# Antibody side chains against a PemK/MazF family toxin

The target is a type II toxin-antitoxin system PemK/MazF family toxin from Actinomycetes.

Target sequence: MSRGDGRSHAWLPRKKGEPGEPFLPKIGELYLVSTIIYGYDPAADRPAVVITVPSNPAARSPIQIVTRTSKYVPGVAHPADLSLKCDRDGVFSDLKSVEQQLWRPQNVEYIGTLPDPYLSDVLRRFS

Starting antibody Fv, with each chain numbered sequentially: VH: QVQLQESGPGLVKPSETLSLTCTVSGFSVSDFALHWVRQAPGKGLEWLGVILNNGDTKYNTPFTSRLTISVDTSKNQFSLKLSSVTAADTAVYYCARRTLTYLDHWGQGTLVTVSS VL: EIVLTQSPDFQSVTPKEKVTITCRASQSVDWQLHWYQQKPDQSPKLLIKHASTLLSGIPSRFSGSGSGTDFTLTINSLEAEDAATYYCQQGDRWPFTFGQGTKLEIK

Backbone model:
Amino acid sequence: MSRGDGRSHAWLPRKKGEPGEPFLPKIGELYLVSTIIYGYDPAADRPAVVITVPSNPAARSPIQIVTRTSKYVPGVAHPADLSLKCDRDGVFSDLKSVEQQLWRPQNVEYIGTLPDPYLSDVLRRFS
Amino acid sequence: QVQLQESGPGLVKPSETLSLTCTVSGFSVSDFALHWVRQAPGKGLEWLGVILNNGDTKYNTPFTSRLTISVDTSKNQFSLKLSSVTAADTAVYYCARRTLTYLDHWGQGTLVTVSS
Amino acid sequence: EIVLTQSPDFQSVTPKEKVTITCRASQSVDWQLHWYQQKPDQSPKLLIKHASTLLSGIPSRFSGSGSGTDFTLTINSLEAEDAATYYCQQGDRWPFTFGQGTKLEIK
Repeated sequence: MSRGDGRSHAWLPRKKGEPGEPFLPKIGELYLVSTIIYGYDPAADRPAVVITVPSNPAARSPIQIVTRTSKYVPGVAHPADLSLKCDRDGVFSDLKSVEQQLWRPQNVEYIGTLPDPYLSDVLRRFS
Repeated sequence: QVQLQESGPGLVKPSETLSLTCTVSGFSVSDFALHWVRQAPGKGLEWLGVILNNGDTKYNTPFTSRLTISVDTSKNQFSLKLSSVTAADTAVYYCARRTLTYLDHWGQGTLVTVSS
Repeated sequence: EIVLTQSPDFQSVTPKEKVTITCRASQSVDWQLHWYQQKPDQSPKLLIKHASTLLSGIPSRFSGSGSGTDFTLTINSLEAEDAATYYCQQGDRWPFTFGQGTKLEIK
């Protein structure tokens, strides 16, 4: 409805600040993401960086994220950063596609922005 | 305002089924993972299980054979059934809403006593 | 299953004093450690999420610290209304588990 594309469905991503409703992140933002987002059974949240956001929410294209692991995998190591809930060195290594309707404040929590060179590396490897 | 409220019988006989309903307002049961937690008199908190927003459930290991959590989207409610109860199941039962991995809103709790 | 062990089980405290409650996890839970306050005859209330983040409306005298296995809840200047039982909870893996509780009373 705030979008000029004529799509005013309840599933459309809401503007920032509406509790419980879907919203759109921005490329380069870091979130803690629920297992509901990455689809398997450990309970824990994980840090993830957003790499793709649909320009048109009515197109139902997924949000794409890359989750972070501390296991050894190829890639540029992202150092520990407690301000980003990253208490060990790790690598952004696992691409996940997320339905827009799951990108809700109960399933994701903003924790910051991934700086270069780490963001550029992730975008190169997964775009 | 976000609210959760437990309801159901306060007295249940041994071997019968404990049945509780959590009625919620201020949010849709289909948009959140919803949990049951209990507390025996004078004891700590015990996590029982969760129903996810897609309808899938996860139960704490001791309860997998006795516990059923279900949702009624049309009434904006979710429910707990615990079969074959004993005196050890006497507790205050809480429903709770999850954000990420923490329980940010709780009902006020209802005492269920299992007694002959 | 992750066992959370709180210390102390019970403490009688004078107002204005600093109170420290610890929670130790049997295995690492990273930051997936949350703190709840339960006053007599009330439901638990979330105070701190992810080890150290205060919920909106929680007084600044409460703080949390730690990661991995060792966590601390601190009340820097105890108020009478802080008399309650405090629980830690981990959300790192199923099942969710709680510590056994720490009861604070006012002297």

All structures and binding effects described here are computed, not measured.

## The Asp45 loop and Gln106

What does light Gln32Asn do?

Prediction: The swap is predicted to improve binding and becomes the running best. In CDR-L1, glutamine rests against target Asp45, whereas the shorter asparagine hydrogen-bonds to its backbone. Heavy Thr101 also gains a backbone hydrogen bond to target Asp45, suggesting a closer fit around this loop.

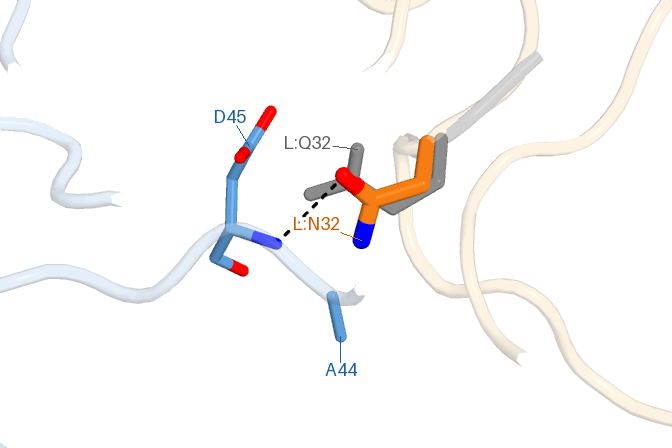
Light Gln32Asn, with the old side chain gray, the new one orange, and target Ala44 and Asp45 blue. Only one of the repeated predictions is pictured each time, with dashes for its possible hydrogen bonds; only those that persist from model to model count as bonds in the text.

Does adding a hydroxyl through heavy Phe32Tyr matter?

Prediction: It is predicted to be tolerated, without benefit, and is not kept. Either CDR-H1 ring lies against target Gln106. Elsewhere, light Trp31 shifts its contacts and light Asp30 loses its salt bridge to target Arg88.

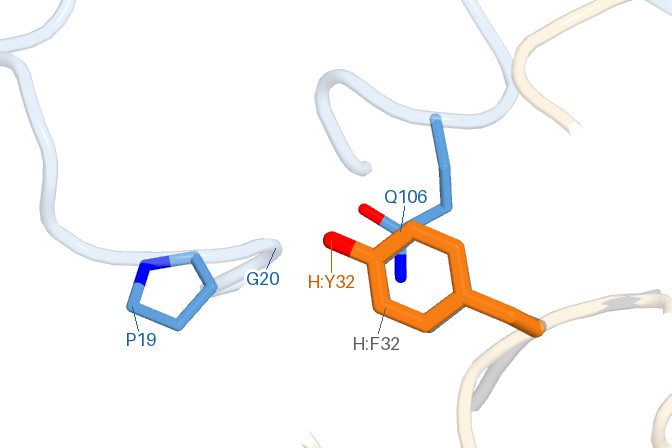
Heavy Phe32Tyr with target Pro19, Gly20 and Gln106.

How does heavy Lys58His + light His50Thr fare?

Prediction: The pair is predicted to be severely damaging and is dropped. Heavy position 58 in CDR-H2 loses its salt bridge to target Asp41, and light position 50 in CDR-L2 loses hydrogen bonds to target Asp45 and Lys85. Heavy Thr101 and light Asn32 also lose their bonds to target Asp45. The disrupted polar network probably explains the result, but neither swap can be blamed individually.

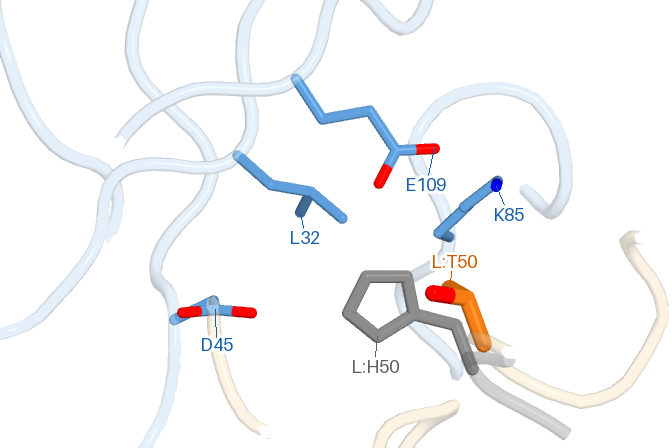
Light His50Thr with target Leu32, Asp45, Lys85 and Glu109.

What about heavy Phe32Tyr + heavy Thr101Ser?

Prediction: This variant is predicted to be advantageous, and both swaps enter the running best. Tyrosine keeps the contact with target Gln106. In CDR-H3, serine retains threonine's hydrogen bonds to target Asp45 but no longer presses against Ala44 and Asp45. Since the tyrosine alone is neutral, removing threonine's methyl group probably helps, perhaps by easing crowding, though the swaps may act together.

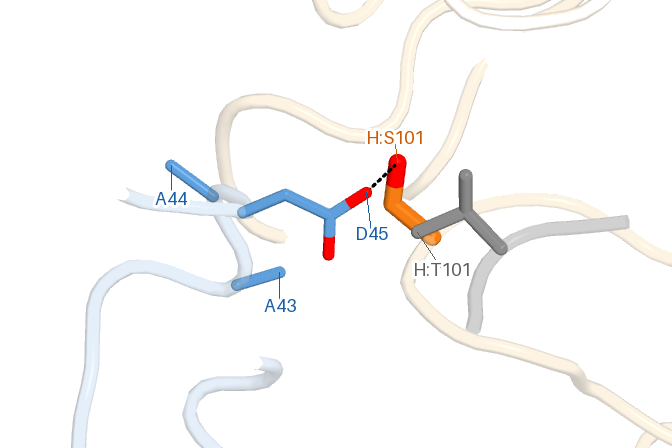
Heavy Thr101Ser with target Ala43, Ala44 and Asp45.

## CDR-L3 and the heavy-chain loops

What follows from heavy Asn53Ile + light Asp92Trp?

Prediction: Binding is predicted to stay about the same, so the running best stands. Heavy position 53 in CDR-H2 trades packing against target Ile36 for a glancing contact with Leu102. Light position 92 in CDR-L3 trades backbone hydrogen bonds with target Ala43 and Ala44 for packing against Ala44. Gains and losses may offset each other.

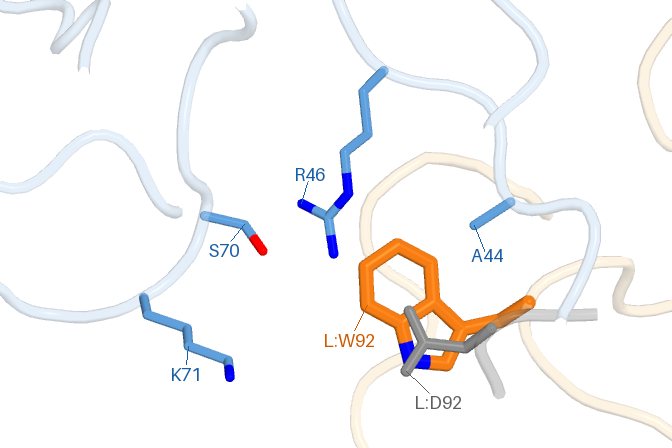
Light Asp92Trp with target Ala44, Arg46, Ser70 and Lys71.

How does heavy Ser28Met + heavy Asp31Val affect binding?

Prediction: These CDR-H1 swaps are predicted to impair binding and are set aside. Neither residue at heavy position 28 steadily contacts the target. Heavy Asp31, however, forms a salt bridge with target Arg104 and a backbone hydrogen bond to Gln106, while uncharged valine only grazes Arg104. That loss is the likelier cause, although it is not tested alone.

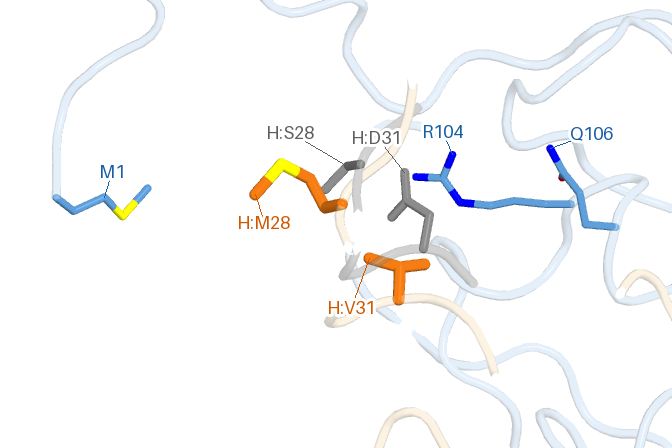
Heavy Ser28Met + heavy Asp31Val with target Met1, Arg104 and Gln106.

Does removing a charge through light Arg93Met matter?

Prediction: The swap is predicted to be neutral and is not carried forward. This CDR-L3 arginine only brushes target Pro42 and Ala43, and methionine brushes Ala43, so there seems little to lose.

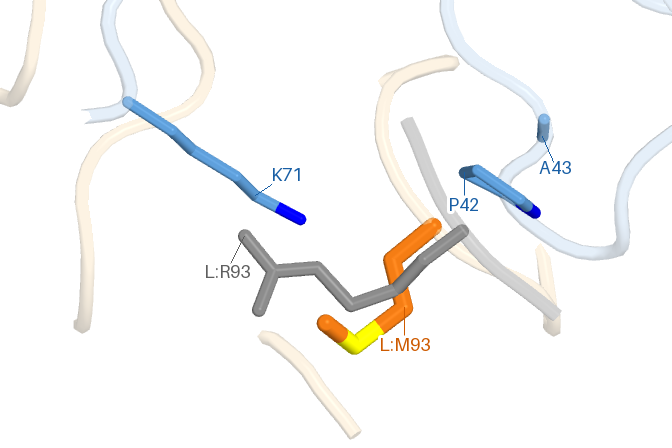
Light Arg93Met with target Pro42, Ala43 and Lys71.

What does heavy Leu100Phe do in CDR-H3?

Prediction: It is predicted to impair binding, so leucine stays. Leucine nestles against target strand residues Val33, Ser34, Val108 and Glu109 and loop residues Asp45 and Asn107, while its backbone hydrogen-bonds to that of Gln106. Phenylalanine keeps the packing and also reaches target Leu32, but both it and heavy Asp31 lose their backbone bonds to target Gln106. The larger ring may push the backbones out of alignment.

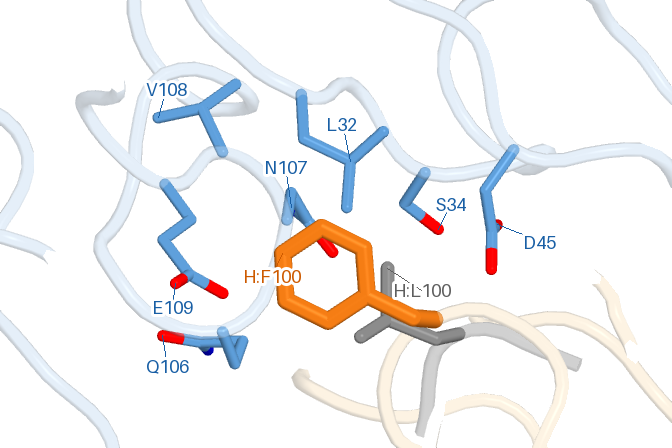
Heavy Leu100Phe with target Leu32, Ser34, Asp45 and Gln106 through Glu109.

What happens when light Arg93Glu reverses a charge?

Prediction: The reversal is predicted to be tolerated, leaving the running best unchanged. Like arginine, glutamate makes only faint contact, here with target Ala43. Positive, neutral and negative residues all fare similarly, suggesting that charge matters little at this position.

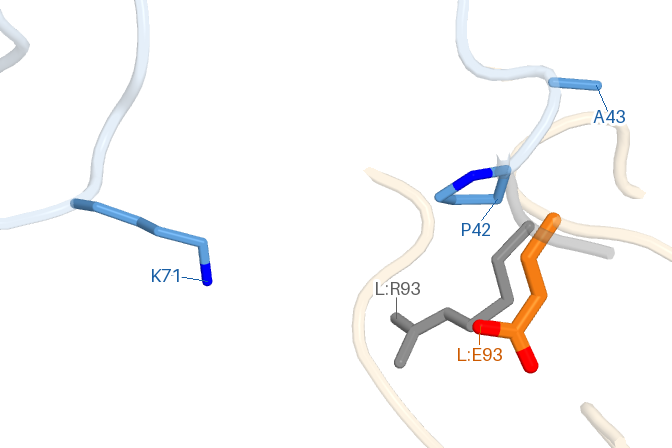
Light Arg93Glu with target Pro42, Ala43 and Lys71.

## Around target Asp41 to Asp45

How does light Asn32Lys fare?

Prediction: It is predicted to impair binding greatly, and asparagine is retained. Lysine keeps the hydrogen bond to the backbone of target Asp45 and adds a salt bridge to that residue, while losing contact with Ala44. These contacts do not explain so large a penalty. Since asparagine also outperforms glutamine, the site may suit a short side chain.

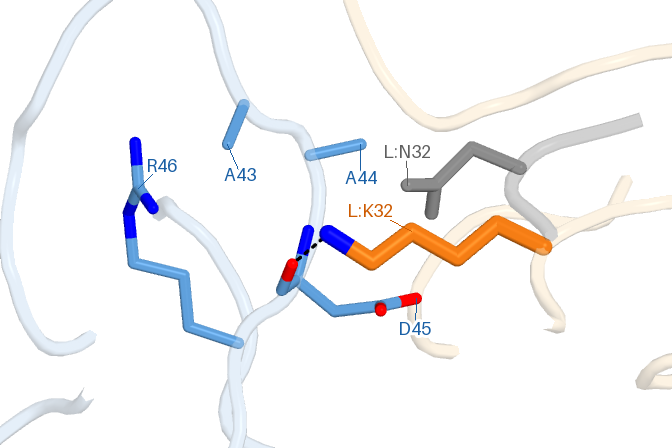
Light Asn32Lys with target Ala43 through Arg46.

What is the effect of light Trp94Val?

Prediction: Little change in binding is predicted, and the swap is not adopted. In CDR-L3, tryptophan hydrogen-bonds to target Asp41 and leans on Ala43. Valine instead meets target Pro42, a nonpolar contact that may compensate.

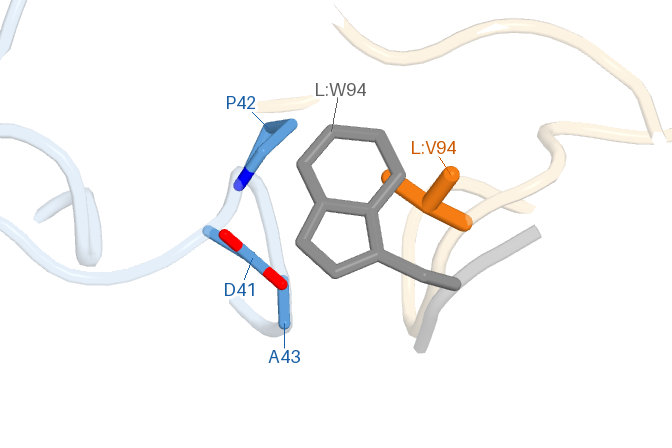
Light Trp94Val with target Asp41, Pro42 and Ala43.

What does heavy Leu100Gly do?

Prediction: This swap is predicted to be highly damaging and is discarded. The variant cannot be placed reliably on the target, so its contacts are unknown. Glycine removes the side chain that lies across the target strands and may also loosen CDR-H3.

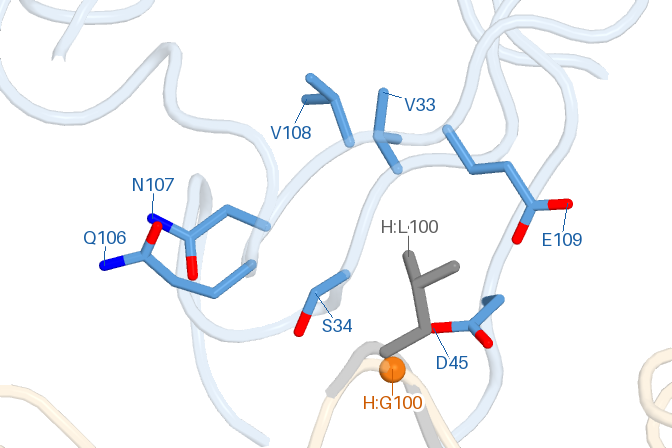
Heavy Leu100Gly with target Val33, Ser34, Asp45 and Gln106 through Glu109.

## CDR-L1 and the heavy-chain contacts

How does light Trp31Arg affect binding?

Prediction: Arginine is predicted to improve binding and joins the running best. Tryptophan lies along target Val76 to Pro79, hydrogen-bonding to the backbone of Ala77. Arginine instead sits against target Lys85 and Asp87 and forms a salt bridge with the latter. Hydrogen bonds also appear from light Ser67 to target Asp87 and from heavy Arg98 to the backbone of target Ala43. Pairing opposite charges plausibly drives the gain.

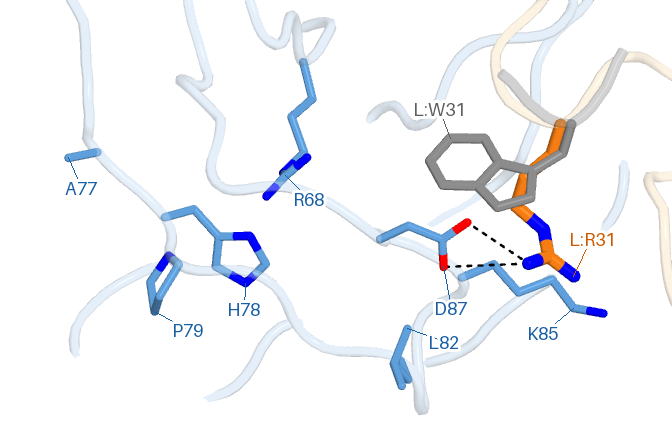
Light Trp31Arg with target Ala77 through Pro79, Lys85 and Asp87.

What about heavy Tyr32Gln?

Prediction: The variant is predicted to be damaging, so tyrosine remains. Glutamine still touches target Gln106, but neighboring heavy Asp31 loses its backbone hydrogen bond to that residue. With phenylalanine and tyrosine faring alike, an aromatic ring may be what supports this part of CDR-H1.

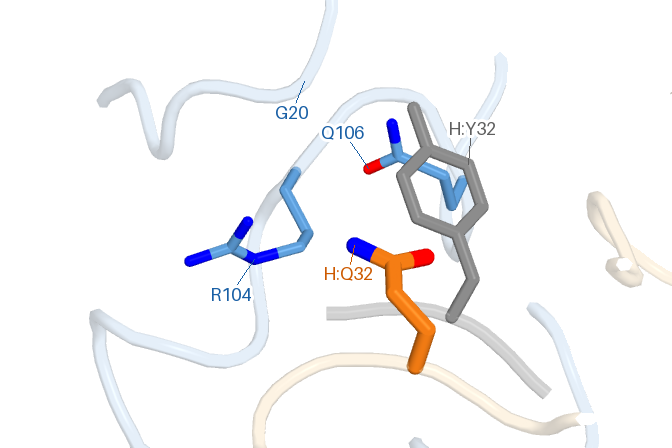
Heavy Tyr32Gln with target Gly20, Arg104 and Gln106.

Does heavy Lys58Arg make a difference?

Prediction: It is predicted to be tolerated but no better, and lysine stays. Both positive side chains form a salt bridge with target Asp41, which probably makes them interchangeable, even though heavy Leu52 loses contact with target Ile36.

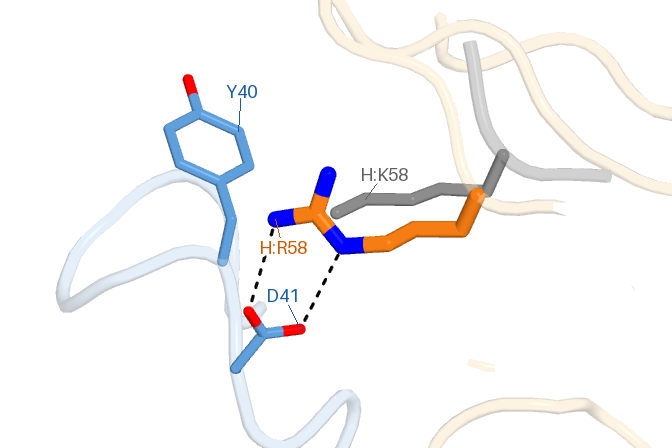
Heavy Lys58Arg with target Tyr40 and Asp41.

What follows from heavy Leu100His?

Prediction: Histidine is predicted to impair binding severely and is not kept. No dependable bound arrangement emerges to compare with leucine's broad contacts. A rigid, polar ring is probably a poor substitute for leucine's branched hydrocarbon.

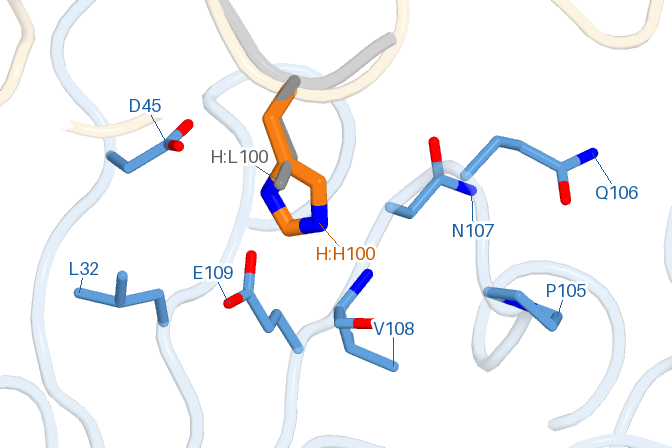
Heavy Leu100His with target Leu32, Asp45 and Pro105 through Glu109.

## The whole interface

The best design overall carries heavy Phe32Tyr + heavy Thr101Ser + light Trp31Arg + light Gln32Asn. It is predicted to bind far better than the start, and its interface is modelled with confidence.

Final sequence: VH: QVQLQESGPGLVKPSETLSLTCTVSGFSVSDYALHWVRQAPGKGLEWLGVILNNGDTKYNTPFTSRLTISVDTSKNQFSLKLSSVTAADTAVYYCARRTLSYLDHWGQGTLVTVSS VL: EIVLTQSPDFQSVTPKEKVTITCRASQSVDRNLHWYQQKPDQSPKLLIKHASTLLSGIPSRFSGSGSGTDFTLTINSLEAEDAATYYCQQGDRWPFTFGQGTKLEIK

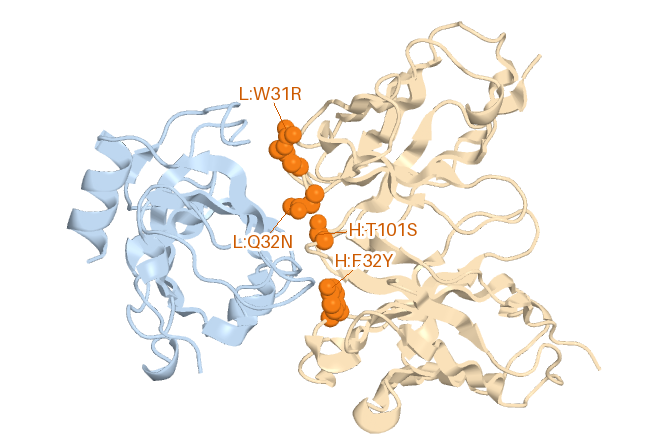
The final complex, with the target pale blue, the binder pale orange and side chains that differ from the start as orange spheres.

The predictions favor leucine at heavy position 100, resting on the target strands with its backbone bonded to target Gln106, and an aromatic ring at heavy position 32. Around target Asp45, they favor compact hydrogen-bonding partners, heavy Ser101 and light Asn32, alongside light His50.

The favored design also pairs charges: light Arg31 with target Asp87, heavy Asp31 with target Arg104, and lysine or arginine at heavy position 58 with target Asp41. Light positions 93 and 94 leave more freedom.

The predictions argue against glycine, phenylalanine or histidine at heavy position 100, glutamine at heavy position 32, long side chains at light position 32, and combined swaps that strip target Asp41, Asp45 or Arg104 of their polar partners.